Mutating an antibody against a Streptosporangiaceae ATP-binding protein

The target is an ATP-binding protein from Streptosporangiaceae, possibly a single domain of it: MIAFQESWPITGDLPRLRRAVRRYAAAAGLAGQRLERVVLAVHEALANVVEHGGATGTLLLTRTGSDLVIDVTDVRGTLSAAHLPDRPPPRPERLDEGMGLWLIGRLVDAAAVDQRPGCSRIRLRMRLPAAPSAG

The starting antibody Fv, with each chain numbered sequentially: VH: QVQLVQSGAEVKKPGSSVKVSCKVSGGDFKFDTINWVRQAPGQGLEWMGRIIATNGRTNYAQKFQGRVTITADESTSTAYMELSSLRSEDTAVYYCARGVVGKPMDIWGQGTMVTVSS VL: DIQMTQSPSSLSASVGDRVTITCQASQDINKFLNWYQHKPGKAPNLLISDASTLQTGVPSRFSGSGSGTHFTFTISSLQPEDIATYYCQHFSYRPPLTFGQGTKLEIK

Folding the sequences together gives this model.
């Protein structure tokens, strides 16, 4: 049983944050490629906060009924479209070479950036499998 | 069950401007990319441009660069396409179409007929 | 800009026939290609994304294949309701996200 919502401060220890995401998403019912995709998407989002945000942000994991929603927030609001390319990489088969919002959007069910003064947020959404008793 | 509802038909004179609206309902507008596509009589589909709703970034086809402006109002979940310096060849049905970043345009508005005549 | 060229421009076929439409991109677009069906008086309808992925609710007689610069759209057994104009479109990074010129399909 996992918490309805779980929050983590963003630090440079990305492997630790990825393990937290993997554990939470797996407990929520994601498996296989969908699990690996969400972990990779969150890694890209976290890397952008660490590289370009310059400050501690927040990783928020939420179960909203049938969805897993993941928010990566940079509390200084310094993320921009220039840091999150909205185009495929030159070599799409190599996902480790500069992913952006385009690749994040290919990995998850939906992705968006919400940028306001003093806060930038990357929101990811994954549909969860139906509960066993739902049929 | 996302739906896109466009503003009604318009008749315009050459040299004027038209602004077509596209209201998105039943979804979360923050995730949306709104594209504009037109079809002139007897012609094929022509992509005009898009806006990524959450950050306002736009891309326009070169043919329309300088004449088209695409905007979005997050508070009303509405995108707009304004085409200026209208000519008779701009007579067309104008569609808005929704996708999310990295994904195809899967939901379309009903279309807005714009007629440019003197 | 990436140019999309469809062949043929128009096509007549009988109910039950196999119909094939091709699309060429002027640059490598991987598999980032869509197929749309457009009937008069209606909005375009997405049938296939990513060259071969059939959209929910689309009959299995529709299929697509290809990658790189050459793509094929097939209707395995033509039905009367398939009268429409069919468009390919790339949706790779490089705007404009151009459409092919269209293939008008008629039933004999």
């Amino acid at each position: 049983m996992i918490a309805f919502q779980e929050s983590w401060p963003i630090t440079g220890d990305l492997p630790r944050l990825r393990r937290a995401v993997r554990r939470y998403a797996a407990a929520a019912g994601l498996a296989g490629q969908r699990l690996e995709r969400v972990v990779l998407a969150v890694h890209e989002a976290l890397a952008n906060v660490v590289e370009h945000g310059g400050a501690t942000g927040t990783l928020l994991l939420t179960r909203t009924g049938s969805d897993l929603v993941i928010d990566v927030t940079d509390v200084r609001g310094t993320l921009s479209a220039a840091h999150l390319p909205d185009r495929p990489p030159p070599r799409p088969e190599r996902l480790d070479e500069g992913m952006g919002l385009w690749l994040i959007g290919r990995l998850v069910d939906a992705a968006a950036v919400d940028q306001r003064p003093g806060c930038s947020r990357i929101r990811l959404r994954m549909r969860l499998p139906a509960a066993p008793s739902a049929g | 069950q996302v739906q896109l509802v466009q503003s009604g038909a318009e008749v315009k004179k050459p040299g004027s401007s038209v602004k077509v609206s596209c209201k998105v309902s039943g979804g979360d507008f923050k995730f949306d990319t709104i594209n504009w596509v037109r079809q002139a009589p007897g012609q094929g589909l022509e992509w005009m441009g898009r806006i990524i709703a959450t950050n306002g970034r736009t891309n326009y086809a070169q043919k329309f660069q300088g004449r088209v402006t695409i905007t979005a109002d997050e508070s009303t979940s509405t995108a707009y396409m304004e085409l200026s310096s209208l000519r008779s060849e701009d007579t067309a049905v104008y569609y808005c179409a929704r996708g999310v970043v990295g994904k195809p345009m899967d939901i379309w508005g009903q279309g807005t007929m714009v007629t440019v005549s003197s | 800009d990436i140019q999309m060229t469809q062949s043929p421009s128009s096509l007549s076929a009988s109910v039950g026939d196999r119909v094939t439409i091709t699309c060429q991109a002027s640059q490598d677009i991987n598999k980032f290609l869509n197929w749309y069906q457009h009937k008069p008086g209606k909005a375009p309808n997405l049938l296939i994304s990513d060259a071969s992925t059939l959209q929910t609710g689309v009959p299995s007689r529709f299929s697509g294949s290809g990658s790189g610069t050459h793509f094929t759209f097939t209707i395995s057994s033509l039905q009367p309701e398939d009268i429409a104009t069919y468009y390919c479109q790339h949706f790779s990074y490089r705007p404009p996200l151009t459409f092919g010129q269209g293939t008008k399909l008629e039933i004999k």

Every structure and effect described here comes from computer prediction, and none is measured.

Problem: What does light D50S, in CDR-L2, do to the starting design?

Solution: Predicted binding is reduced. Light D50 forms a salt bridge with R106 on a target helix, and with serine the complex cannot be modelled reliably. The missing negative charge is the likely cause. The starting design remains the current lead.

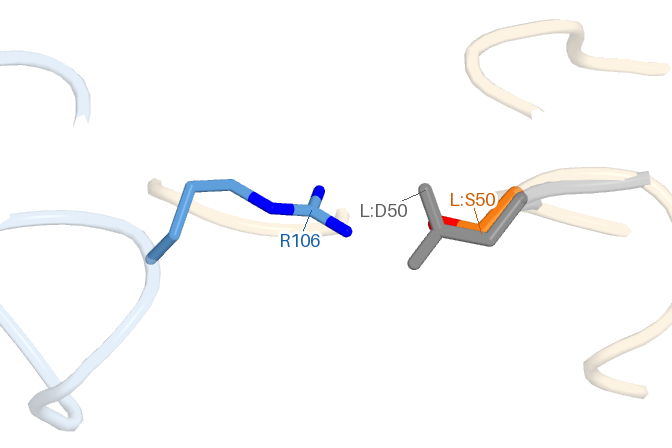
Light D50S overlaid on the earlier pose near target R106, with the old side chain gray, the new one orange and target residues blue. Throughout, dashed lines are the polar contacts of just the one model drawn; the discussion ignores those that don't recur across predictions.

Problem: How does light F32L, in CDR-L1, compare?

Solution: It gives a predicted gain. Phenylalanine lies against target W102 and R106, while leucine keeps only W102. The antibody also shifts, bringing light Y93 onto W102 and taking heavy I52 off target D86. The smaller side chain may let the light chain settle better around the tryptophan. This variant becomes the current lead.

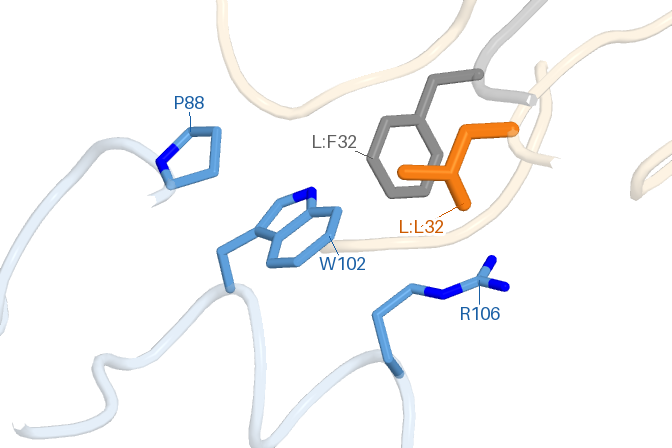
Light F32L with target P88, W102 and R106.

Problem: What follows from heavy K103Y, in CDR-H3?

Solution: The predicted loss is large. Lysine hydrogen-bonds to the backbone of target G105 and V108, and the tyrosine variant finds no dependable placement. An amino group on a flexible chain suits backbone carbonyls at the end of a helix, and a rigid ring probably cannot imitate it. The lysine stays.

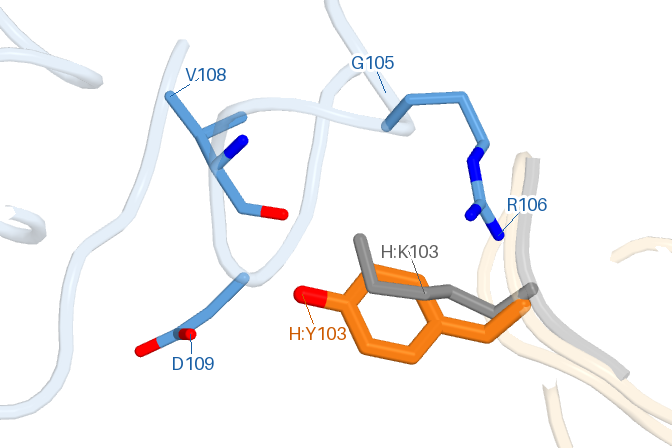
Heavy K103Y overlaid on the earlier pose, with target G105, R106, V108 and D109.

Problem: How does the calculation treat heavy T54I, in CDR-H2?

Solution: It is strongly disfavored. Threonine rests against target A112 and hydrogen-bonds to the backbone of V113, on a strand. Isoleucine adds bulk and has no hydroxyl, and either difference could explain why the binding mode becomes uncertain. The current lead stands.

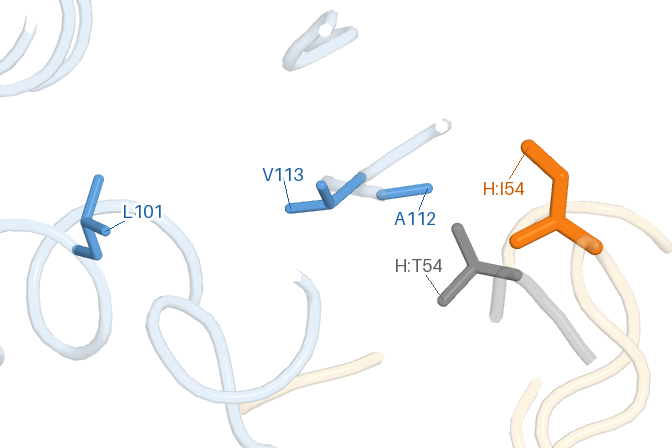
Heavy T54I with target L101, A112 and V113.

Problem: What is the effect of light Y93P, in CDR-L3?

Solution: Predicted binding is essentially unchanged. Tyrosine contacts target W102, and proline touches both W102 and M99. A nonpolar surface seems to be enough here, even without an aromatic ring. The mutation is not carried forward.

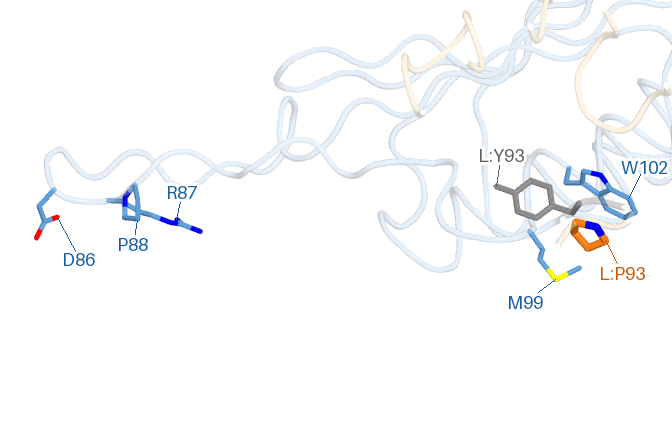
Light Y93P with target D86, R87, P88, M99 and W102.

Problem: What happens with heavy G102M + light D28Y + light D50T + light F91L?

Solution: Predicted binding is sharply reduced, and no reliable complex emerges. In the current lead, three of these residues meet target R106: heavy G102 by a backbone hydrogen bond, light D50 by its salt bridge and light F91 by packing. Light D28 has no stable partner. Disturbing the arginine's surroundings is a plausible cause, but no single mutation can be blamed, and none is kept.

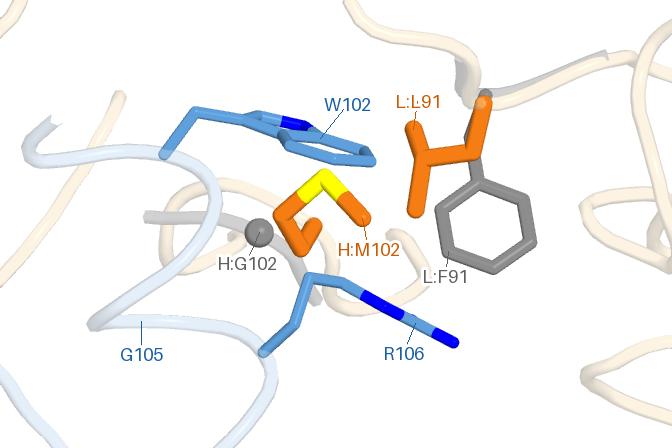
Heavy G102M and light F91L overlaid on the earlier pose, with target W102, G105 and R106.

Problem: And with heavy F31L + heavy T54I + heavy G102P + light D28G?

Solution: The calculation strongly disfavors the set and cannot place it with certainty. Heavy F31, in CDR-H1, normally covers target A110, A111, A112, R123 and R125. Proline at heavy 102 constrains a backbone that bonds to target R106, while light D28 has no lasting contact to lose. Heavy T54I gives a large predicted loss alone, so this step says little about the others. All are dropped.

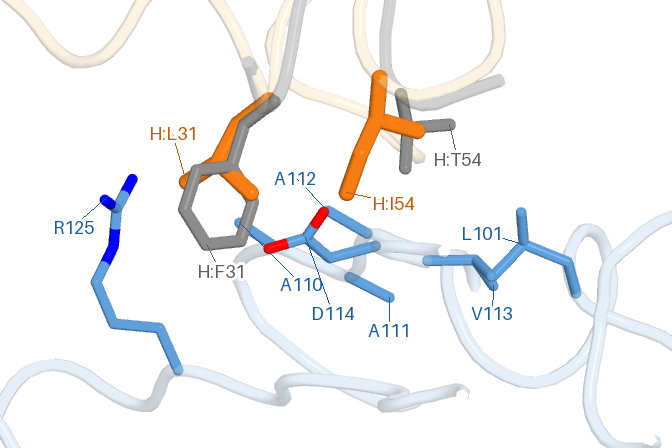
Heavy F31L and T54I overlaid on the earlier pose, with target L101, A110 to D114 and R125.

Problem: Where does heavy F31W + heavy V100L + heavy G102K + light Y93R leave the design?

Solution: It suffers a large predicted loss, with no trustworthy binding mode. The original residues touch the target strands (heavy F31), target A110 (heavy V100), R106 (heavy G102) and W102 (light Y93). Added bulk and new positive charge near R106 could both interfere, though their shares cannot be separated. The current lead is retained.

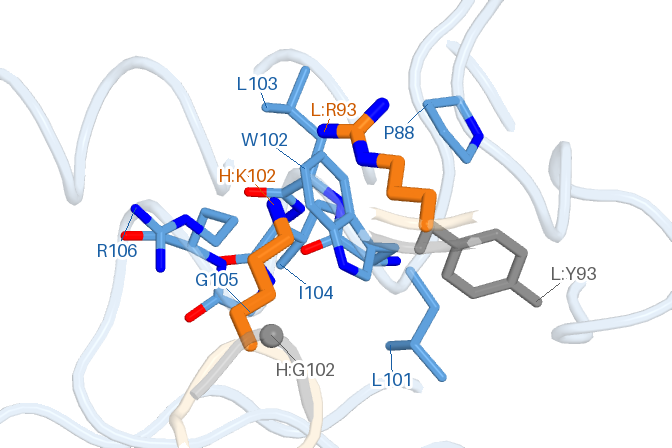
Light Y93R and heavy G102K overlaid on the earlier pose, with target P88 and L101 to R106.

Problem: What does heavy F31V do by itself?

Solution: Predicted binding is greatly reduced, and the antibody's position becomes uncertain. The small alanines at target 110 to 112 leave room for a broad ring that also reaches R123 and R125. Valine is probably too short to span that patch. Phenylalanine remains.

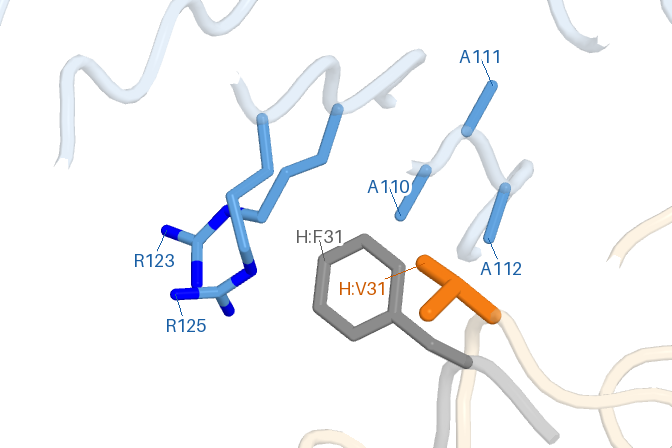
Heavy F31V with target A110, A111, A112, R123 and R125.

Problem: How does heavy T54S fare?

Solution: It is favored by the calculation. Serine gives up threonine's contact with target A112 but keeps the hydrogen bond to the V113 backbone. Together with the isoleucine result, this suggests that the site wants a hydroxyl with little bulk around it. The variant is now the current lead.

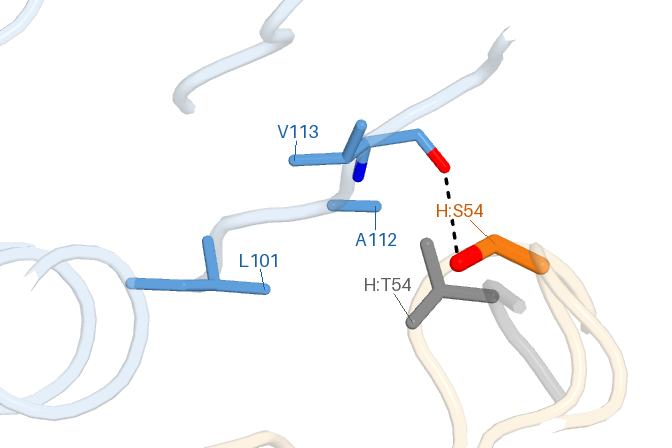
Heavy T54S with target L101, A112 and V113.

Problem: What comes of heavy N55Y + light F91N + light S92N + light Y93L?

Solution: The result is a large predicted loss, without a dependable model of the complex. Heavy N55 only grazes target V113, and light S92 just brushes W102. Light F91 leans on target R106, and light Y93 on G98, M99 and W102. Rewriting three adjacent CDR-L3 residues may spoil the fit to the helix, but no mutation is isolated. The set is discarded.

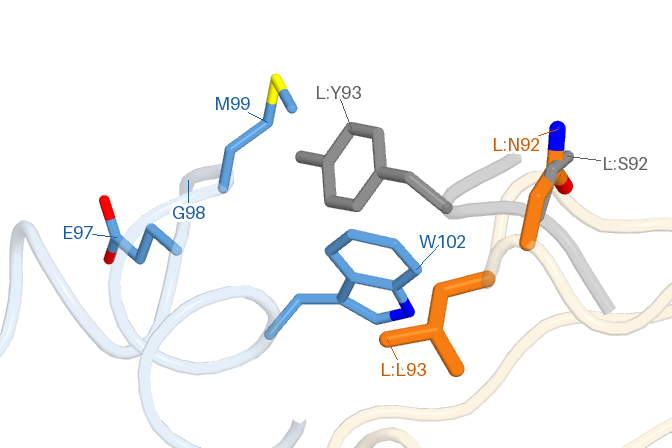
Light Y93L and S92N overlaid on the earlier pose, with target E97, G98, M99 and W102.

Problem: What does heavy V101I, in CDR-H3, change?

Solution: Predicted binding stays about the same. Isoleucine keeps valine's contacts with target L101 and W102 and also reaches A111. This hydrophobic patch appears to accept either side chain without rewarding the extra contact. Valine stays in the current lead.

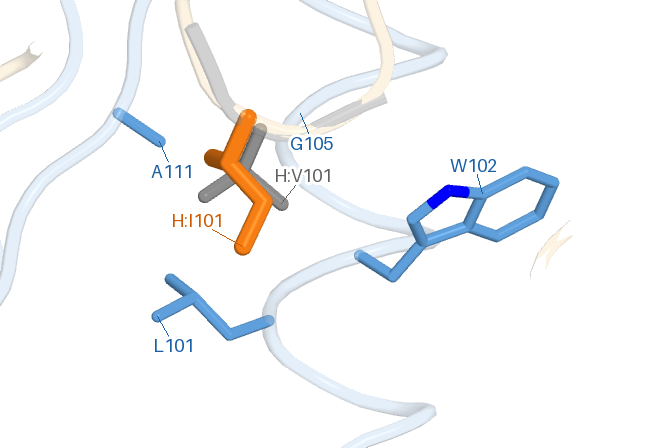
Heavy V101I, with the old binder overlaid on the new pose, beside target L101, W102, G105 and A111.

Problem: How does light D50H compare with the current lead?

Solution: Predicted binding is severely reduced, and the model no longer settles on an arrangement. Like serine, histidine lacks the negative charge that pairs with target R106. Two quite different replacements are now disfavored, which points to the salt bridge as important. Aspartate is kept.

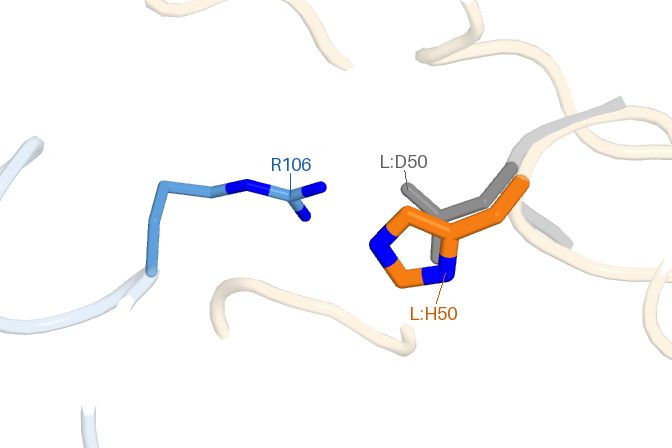
Light D50H overlaid on the earlier pose, with target R106.

Problem: What is the outcome of heavy R57K, in CDR-H2?

Solution: The calculation shows no clear difference. Arginine lies against target D96, forming a salt bridge and a hydrogen bond to its backbone, whereas lysine makes no persistent contact. These interactions apparently contribute little, so a salt bridge in a model need not be an important one. The current lead is unchanged.

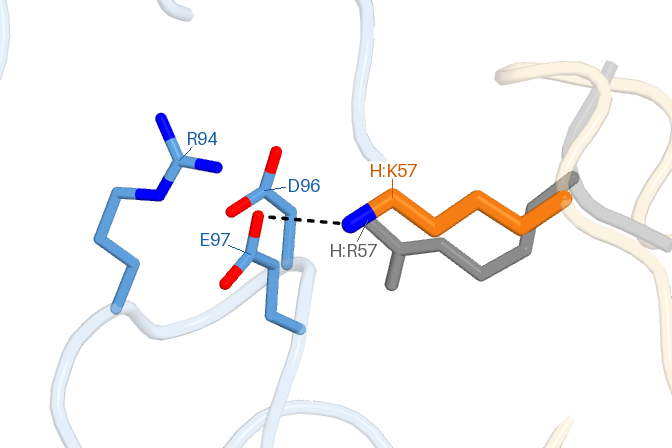
Heavy R57K with target R94, D96 and E97.

Problem: What happens when heavy K30E reverses a charge in CDR-H1?

Solution: Predicted binding is improved. Lysine pairs with target D114 but sits close to the like charge of R116. Glutamate instead forms salt bridges with target R121 and R123. An acid seems the better match for this arginine-rich surface, and the variant becomes the current lead.

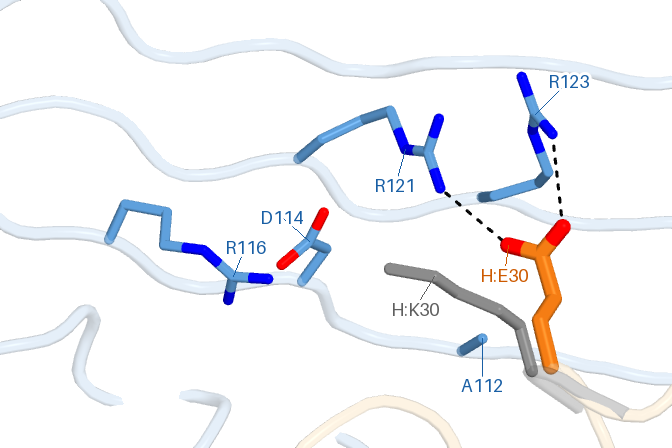
Heavy K30E with target A112, D114, R116, R121 and R123.

Problem: What does heavy T33I + heavy I52T + heavy V100L + heavy V101I do?

Solution: The combination brings a predicted gain. Heavy positions 33 and 52 have no consistent target contact before or after. Heavy L100 only skims target D109 and A110, where valine sat against A110. Heavy I101 keeps target L101 but loses W102, and heavy K103 gains contact with target D109. These contacts do not clearly explain the gain, and V101I alone is neutral in an earlier lead. All four mutations are carried forward together.

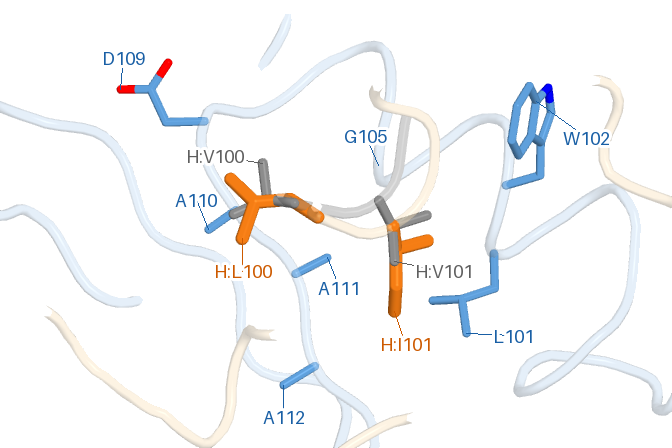
Heavy V101I and V100L with target L101, W102, G105 and D109 to A112.

This step yields the best design overall, with light F32L and heavy K30E + T33I + I52T + T54S + V100L + V101I. Its interface is modelled with confidence, and its predicted binding is greatly improved over the start.

The final sequence is: VH: QVQLVQSGAEVKKPGSSVKVSCKVSGGDFEFDIINWVRQAPGQGLEWMGRITASNGRTNYAQKFQGRVTITADESTSTAYMELSSLRSEDTAVYYCARGLIGKPMDIWGQGTMVTVSS VL: DIQMTQSPSSLSASVGDRVTITCQASQDINKLLNWYQHKPGKAPNLLISDASTLQTGVPSRFSGSGSGTHFTFTISSLQPEDIATYYCQHFSYRPPLTFGQGTKLEIK

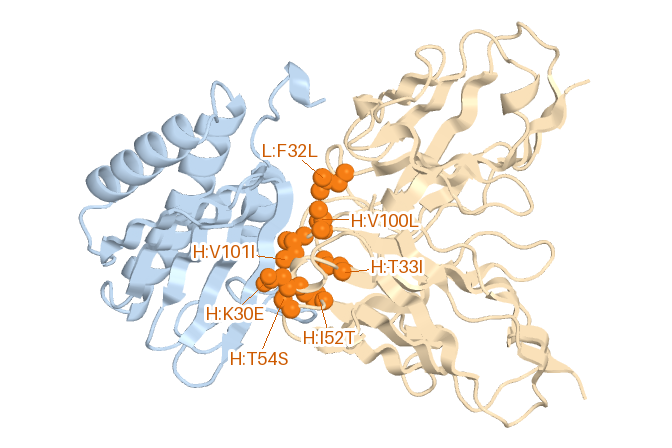
The final complex, with the target pale blue, the binder pale orange and side chains that differ from the start as orange spheres.

On the target's helix, the predictions favor an acid at light 50 for R106 and a lysine at heavy 103 for the backbone of G105 and V108. Heavy G102 and light F91 also meet R106, though neither is tested alone. Target W102 and L101 suit nonpolar partners: leucine at light 32, tyrosine or proline at light 93, and valine or isoleucine at heavy 101.

On the target's strands, the predictions favor phenylalanine at heavy 31 over A110 to A112, a small hydroxyl side chain at heavy 54 for the V113 backbone, and glutamate at heavy 30 for R121 and R123. Heavy D28 adds a modelled salt bridge to target R125. The calculation argues against removing the charge at light 50, putting tyrosine at heavy 103, shrinking heavy 31 to valine or placing a bulkier nonpolar side chain at heavy 54.